# Fitting a helical minibinder to trigger factor

The surface this minibinder covers is part strand, part loop. The strands offer small side chains and accessible backbone, while the loops set hydrophobic leucines among negatively charged aspartates. This patch belongs to the FKBP-type PPIase domain of trigger factor from Clavibacter michiganensis subsp. michiganensis.

Target sequence: GDFVQIDLTATIGGNAVDTASGISYELGSGDLIDGIDEALESLTAGESTTFESKLLGGDNEGETAEIAVTVQSVKERELP

Starting binder: PSRKEIEERLRAEFKEGLFIFRLFRNMVLKRVERNLPEKAEEIIAELSEIFRAMERFMKREFERFLAQ

Modelled complex:
């Protein structure tokens, strides 16, 4: 699948608890966090959406967070 | 920038690094479960211990670095 550059912000109760910028993610891989492939399916560069997912560590492990994902860019994989 | 501002920025960057590390951990564990379902429970238990030790190590080394 295509690769996207994304930003993530995890929010609990309106407070940002974690953020990451410039992550390279392969669409459809099913790897990063639950719900991300579905969230990214309809986005183009510059668009954002939110979805819920459980945090996998840190002070908020196991808590459900609102994940804001923003697509910075999309690189389409082309085959010869 | 002041020393205090630099330290605050480094702590924020380290916190982001920990978040990225946990996302990576999740990716690894999900692939084990998907690709090796018969052994996933055993492998995940072993890897989880390793990932926890790595996180503790990174936290200790970061604090040691700041204390210099």
């Amino acid at each position: 699948g295509d690769f996207v550059q994304i930003d993530l912000t995890a929010t609990i109760g309106g407070n940002a608890v974690d953020t990451a910028s410039g992550i390279s993610y392969e669409l459809g891989s099913g790897d990063l966090i639950d719900g991300i492939d579905e969230a990214l399916e309809s986005l183009t560069a510059g668009e954002s959406t939110t979805f819920e997912s459980k945090l996998l560590g840190g002070d908020n492990e196991g808590e459900t967070a609102e994940i804001a994902v923003t697509v910075q860019s999309v690189k389409e994989r082309e085959l010869p | 920038p002041s020393r205090k501002e630099i330290e605050e920025r480094l702590r924020a960057e380290f916190k982001e690094g920990l978040f990225i590390f946990r996302l990576f951990r999740n990716m690894v564990l999900k692939r084990v479960e998907r690709n090796l379902p018969e052994k996933a429970e055993e492998i995940i238990a072993e890897l989880s211990e390793i990932f926890r030790a790595m996180e503790r190590f990174m936290k200790r080394e970061f604090e040691r670095f700041l204390a210099q």

The 68-residue binder initially meets the target through the first of its two helices. Each mutant is made from, and compared with, the best design so far, called the template. All structures and outcomes here are computational predictions about the interface, not measurements. Residues are the binder's unless identified as the target's.

## 1. What do N26L and L29Y do?

Asn26 hydrogen-bonds to the backbone of target Asp31 and Leu32 and touches target Leu56. Leu29 makes no lasting contact.

Result: Predicted binding is improved, and this mutant becomes the template. Leu26 rests against target Leu32 and Ile33, Tyr29 reaches target Leu56, and Lys30 gains contact with target Leu32. Covering these hydrophobic side chains probably outweighs the backbone hydrogen bonds given up by Asn26 and Arg25, though neither edit can be credited alone.

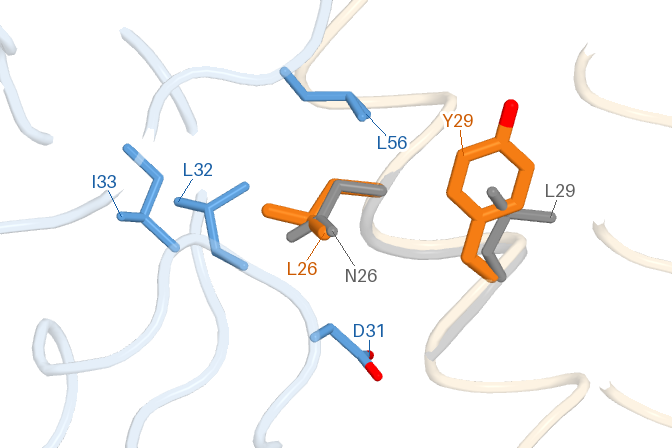
N26L and L29Y, with old side chains gray, new ones orange, and target Asp31, Leu32, Ile33 and Leu56 blue. These views use one predicted model apiece and draw its polar contacts as dashes; the text goes by what most predictions agree on, which may be fewer bonds.

## 2. How do M27N and K30W fare?

Met27 touches target Asp31. Lys30 lies against target Asp31 and Leu32 and forms a salt bridge with target Asp34.

Result: This mutant is expected to be a much weaker binder, and it cannot be placed reliably on the target. Tryptophan cannot replace lysine's charge pairing, which may contribute.

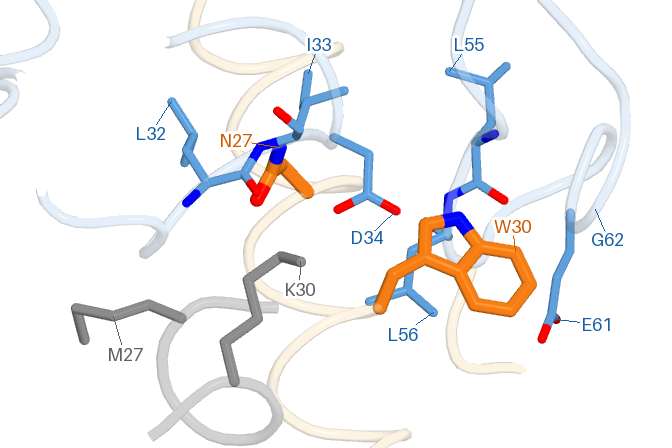
M27N and K30W laid onto the template's pose, near target Leu32, Ile33 and Asp34.

## 3. What follows from L26W and R31D?

Leu26 contacts target Leu32 and Ile33, while Arg31 forms a salt bridge with target Asp31.

Result: Predicted binding is reduced. Trp26 keeps leucine's partners and adds target Lys54 and Leu56, but the binder's new Asp31 has no stable partner. Replacing a positive charge with a negative one beside an acidic loop is a plausible cost, as is tryptophan's bulk.

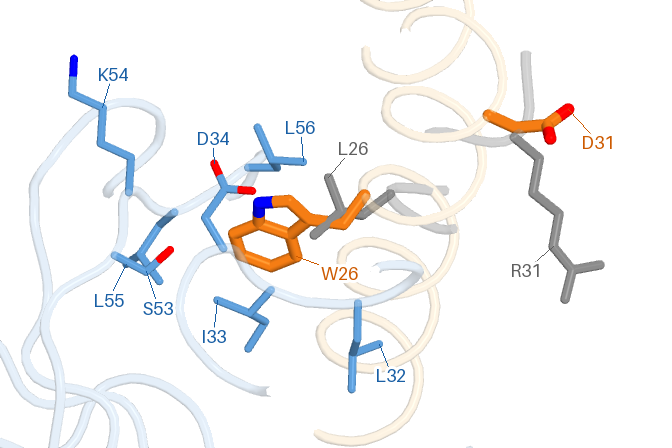
L26W and R31D with target Leu32, Ile33, Lys54 and Leu56.

## 4. What does R22N change?

Arg22 touches only Gly57, in one of the target's loops.

Result: The edit is expected to help and joins the template. Asn22 contacts target Leu56 as well as Gly57, and Arg25 also settles against target Leu56. On the second helix, Glu55 gains a hydrogen bond to the backbone of target Gly58, and Lys59 a salt bridge with target Asp59. A shorter side chain may let this loop sit closer to both helices.

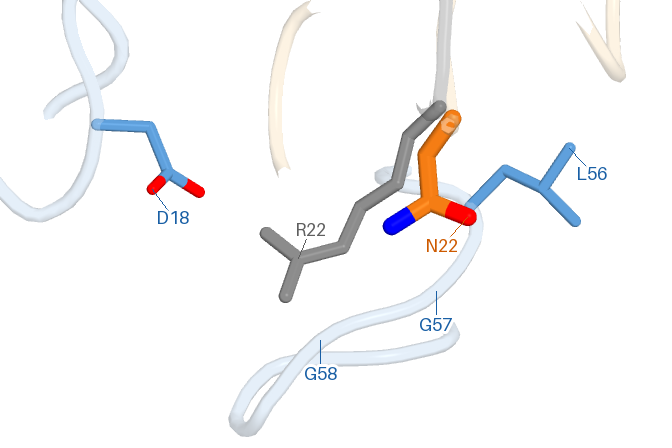
R22N beside target Leu56, Gly57 and Gly58.

## 5. What happens with I20R?

Ile20 sits against target Ala20, on the strand side of the site.

Result: Predicted binding is sharply reduced, and no dependable bound arrangement emerges. The edit trades a compact hydrophobic group for a long, charged one, but there are no reliable contacts to explain the loss.

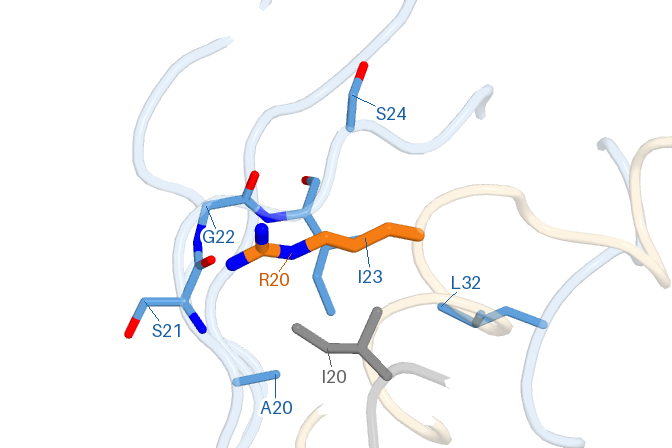
I20R laid onto the template's pose, near target Ala20, Ser21 and Ile23.

## 6. How do L23M and R31H affect the interface?

Leu23 touches target Leu32, and Arg31 pairs with target Asp31.

Result: The pair is expected to hurt considerably. Met23 reaches target Leu8 and Ile23 as well as Leu32, but His31 makes no persistent contact. Histidine is shorter than arginine and mostly neutral, so the missing salt bridge is a likely factor, although methionine may share the blame.

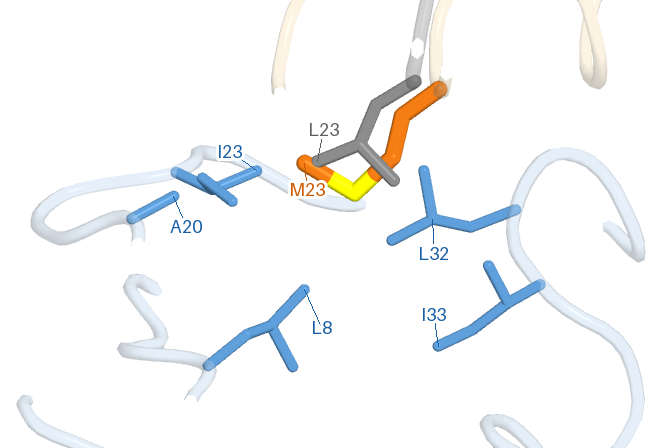
L23M among target Leu8, Ile23 and Leu32.

## 7. What about K15M, R25W, K30W and R34S?

Lys15 hydrogen-bonds to the backbone of target Val17, and Arg25 touches target Leu56. Lys30 and Arg34 form salt bridges with target Asp34 and Asp31, respectively, and Arg34 also bonds to the backbone of target Ser29.

Result: A far weaker binder is expected, with no trustworthy placement on the target. Removing four positive charges probably costs much of the attraction to this acidic surface.

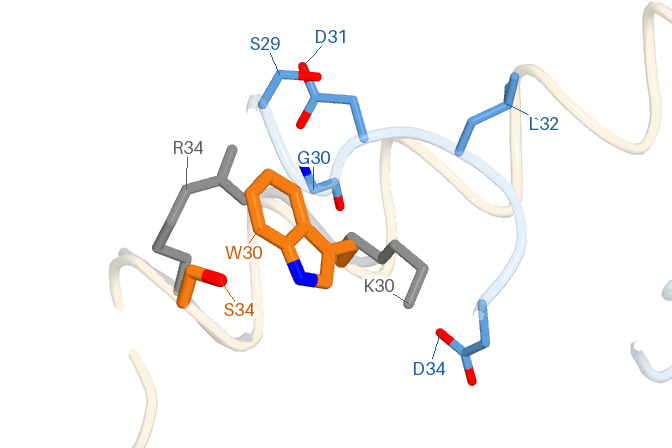
K30W and R34S laid onto the template's pose, near target Ser29, Asp31 and Asp34.

## 8. What comes of K30R and K59R?

Lys30 pairs with target Asp34 while touching target Asp31 and Leu32. Lys59 pairs with target Asp59.

Result: Predicted binding is reduced. Both salt bridges survive, but Arg30 no longer touches target Leu32, and Leu26 loses a contact it has in the template with target Leu56. Since charge is preserved, the broader tip of arginine may be disturbing the local fit.

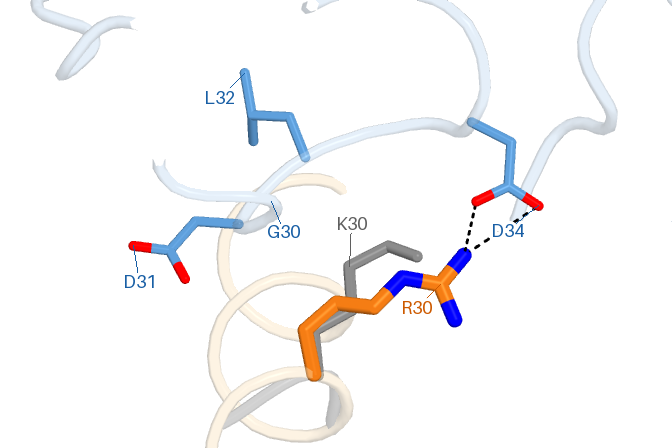
K30R beside target Asp31, Leu32 and Asp34.

## 9. How do E16K, I20L, L26A and R34P combine?

Glu16 touches target Thr19 and Ala20 and bonds to the backbone of target Ser21. Ile20 meets target Ala20, Leu26 contacts target Leu32, Ile33 and Leu56, and Arg34 engages target Ser29 and Asp31.

Result: Together they are expected to hurt badly, and the binder's position becomes uncertain. Possible causes include the charge reversal, alanine's smaller hydrophobic surface and proline's tendency to disrupt a helix.

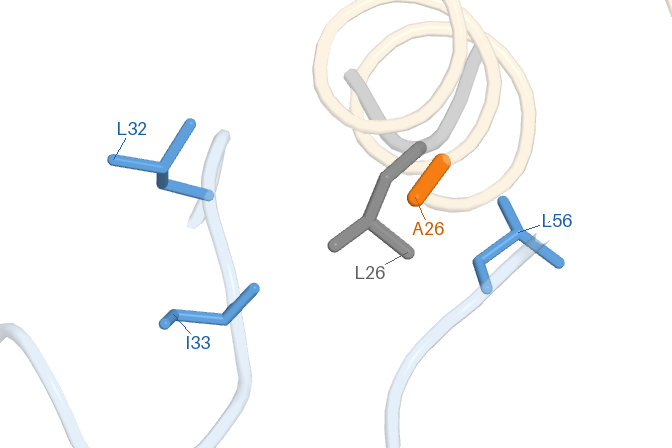
L26A laid onto the template's pose, with target Leu32, Ile33 and Leu56.

## 10. What is the effect of L26D and R31P?

Leu26 occupies the hydrophobic patch of target Leu32, Ile33 and Leu56. Arg31 pairs with target Asp31.

Result: Predicted binding is greatly reduced. Asp26 sits near the like charge of target Asp34, and Pro31 has no stable partner. Leu23 and Phe24 gain contacts, while Glu16, Asn22 and Lys30 lose some. Repulsion, the lost salt bridge and a strained helix could all contribute.

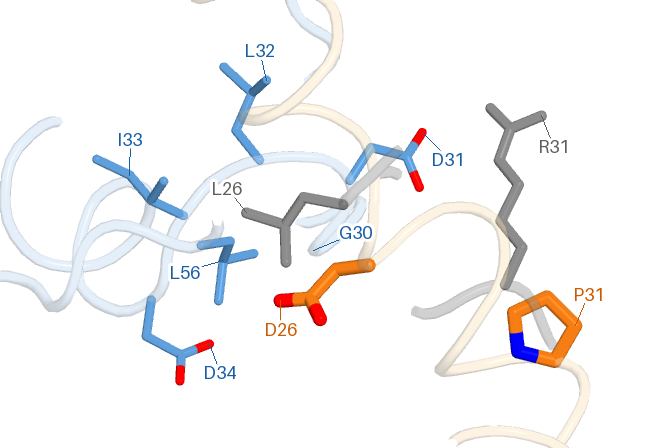
L26D and R31P with target Asp31, Leu32, Ile33 and Asp34.

## 11. Where do N22A and Y29L lead?

Asn22 touches target Leu56 and Gly57. Tyr29, which here returns to its starting leucine, also rests on target Leu56.

Result: This is expected to be a much weaker binder, with no well-defined bound position. Both edits shrink side chains around target Leu56, suggesting that covering it matters.

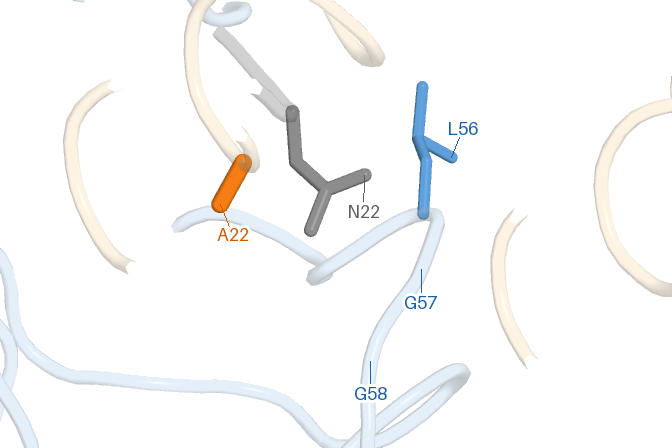
N22A beside target Leu56, Gly57 and Gly58.

## 12. What do E8A, I20R, E41P and S48D do together?

Ile20 contacts target Ala20. Glu8 in the first helix, and Glu41 and Ser48 in the second, have no consistent target partners.

Result: Predicted binding is improved, and all four edits enter the template. Arg20 keeps the contact with target Ala20 and adds a hydrogen bond to the backbone of target Ser21. Yet I20R alone is expected to hurt badly in mutant 5, so its effect appears to depend on the other edits. They might alter the binder's shape or charge balance, but the contacts do not show how.

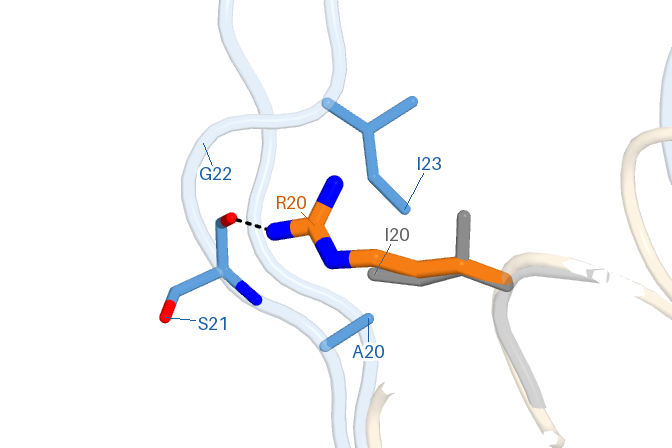
I20R beside target Ala20, Ser21, Gly22 and Ile23.

## 13. How do L26S, K39D, E42R and F57R fare?

Leu26 lies against target Leu32, Ile33 and Leu56. Lys39, Glu42 and Phe57, all in the second helix, make no lasting target contact.

Result: The combination is expected to hurt. Ser26 hydrogen-bonds to the backbone of target Leu32, Lys15 pairs with target Asp18, and Lys30 reaches target Ile33. These gains probably cannot replace leucine's hydrophobic contacts, though the other edits may also unsettle the binder.

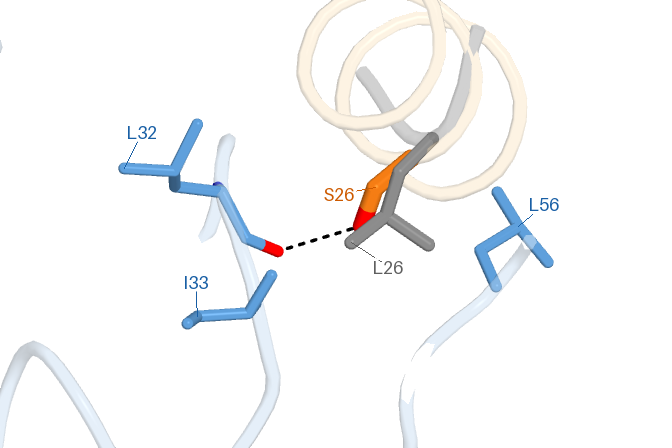
L26S with target Leu32, Ile33 and Leu56.

## 14. What happens with R20I, N22R, L36M and E42R?

Arg20 engages target Ala20 and Ser21, and Asn22 touches target Leu56 and Gly57; both revert to their starting residues. Leu36, in the connecting loop, and Glu42 have no regular target partners.

Result: Predicted binding is reduced. Ile20 lacks the backbone hydrogen bond, and Arg22 touches only target Gly57. Although Leu23 gains target Ile33, Leu26 loses target Leu56, and Glu55 and Lys59 lose their polar links. This largely mirrors mutant 4, supporting the idea that position 22 influences how the second helix engages.

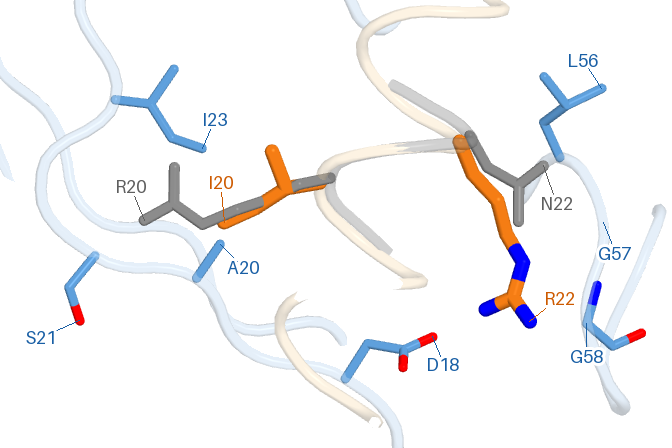
R20I and N22R with target Ala20, Ser21, Leu56 and Gly57.

## 15. What does L26Y do?

Leu26 nestles against target Leu32, Ile33 and Leu56.

Result: The mutant is expected to be a far weaker binder. Tyr26 touches the same residues, and Lys15 even gains a salt bridge with target Asp18, so the contacts do not explain the drop. Perhaps a rigid ring with a polar tip fits this patch less well than leucine.

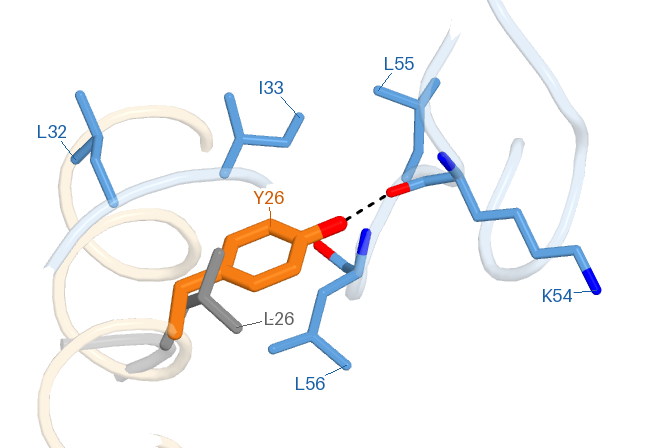
L26Y among target Leu32, Ile33 and Leu56.

## 16. How does F19N affect the design?

Phe19 lies across the target strand at Asp18, Thr19 and Ala20.

Result: Predicted binding is strongly reduced, and the binder has no reliable placement. A small polar amide probably cannot replace the broad surface that the aromatic ring lays on the strand.

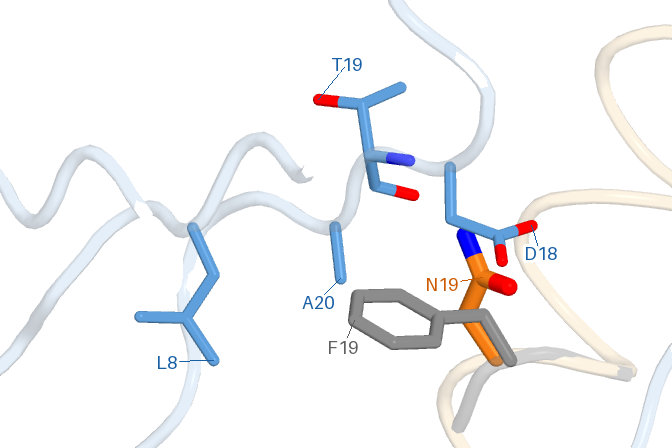
F19N laid onto the template's pose, with target Asp18, Thr19 and Ala20.

## What this target wants from a binder

The best design is mutant 12, which carries E8A, I20R, R22N, N26L, L29Y, E41P and S48D. It is expected to be a much stronger binder than the starting design, and its interface is predicted with confidence.

Final binder: PSRKEIEARLRAEFKEGLFRFNLFRLMVYKRVERNLPEKAPEIIAELDEIFRAMERFMKREFERFLAQ

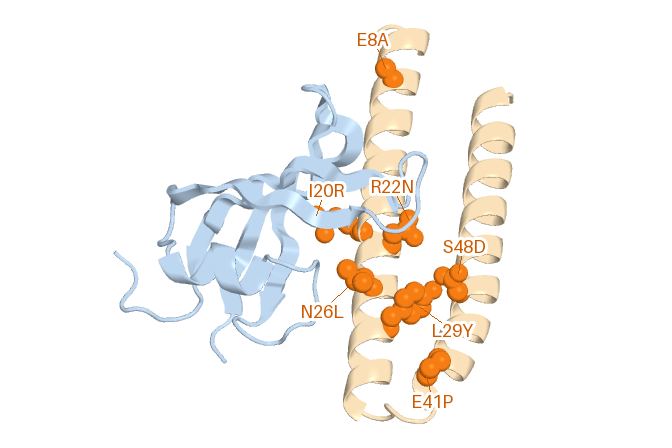
The final complex, with the target pale blue, the binder pale orange and side chains that differ from the start as orange spheres.

The predictions favor a first helix with a hydrophobic center: aromatic Phe19 on the target strand, and Leu23, Leu26 and Tyr29 over the patch formed by target Leu32, Ile33 and Leu56. Position 26 appears to want a medium-sized aliphatic side chain. At position 22, asparagine is favored over arginine, apparently helping Glu55 and Lys59 reach the target loop, where Arg52 also pairs with target Glu61.

Around that center, the favored contacts are polar. Lys30, Arg31 and Arg34 supply positive charge opposite target Asp31 and Asp34, although the evidence for each comes from combined edits. Lys15, Glu16 and Arg20 hydrogen-bond to the target's strand backbone, with Arg20 favored only alongside its companion edits.

The predictions argue against a small polar residue at position 19, polar or aromatic residues at 26, trimming 22 and 29 together, and exchanging the basic residues at 30, 31 and 34 for neutral, acidic or helix-breaking ones. They reward matching shape and charge more consistently than simply touching more of the target.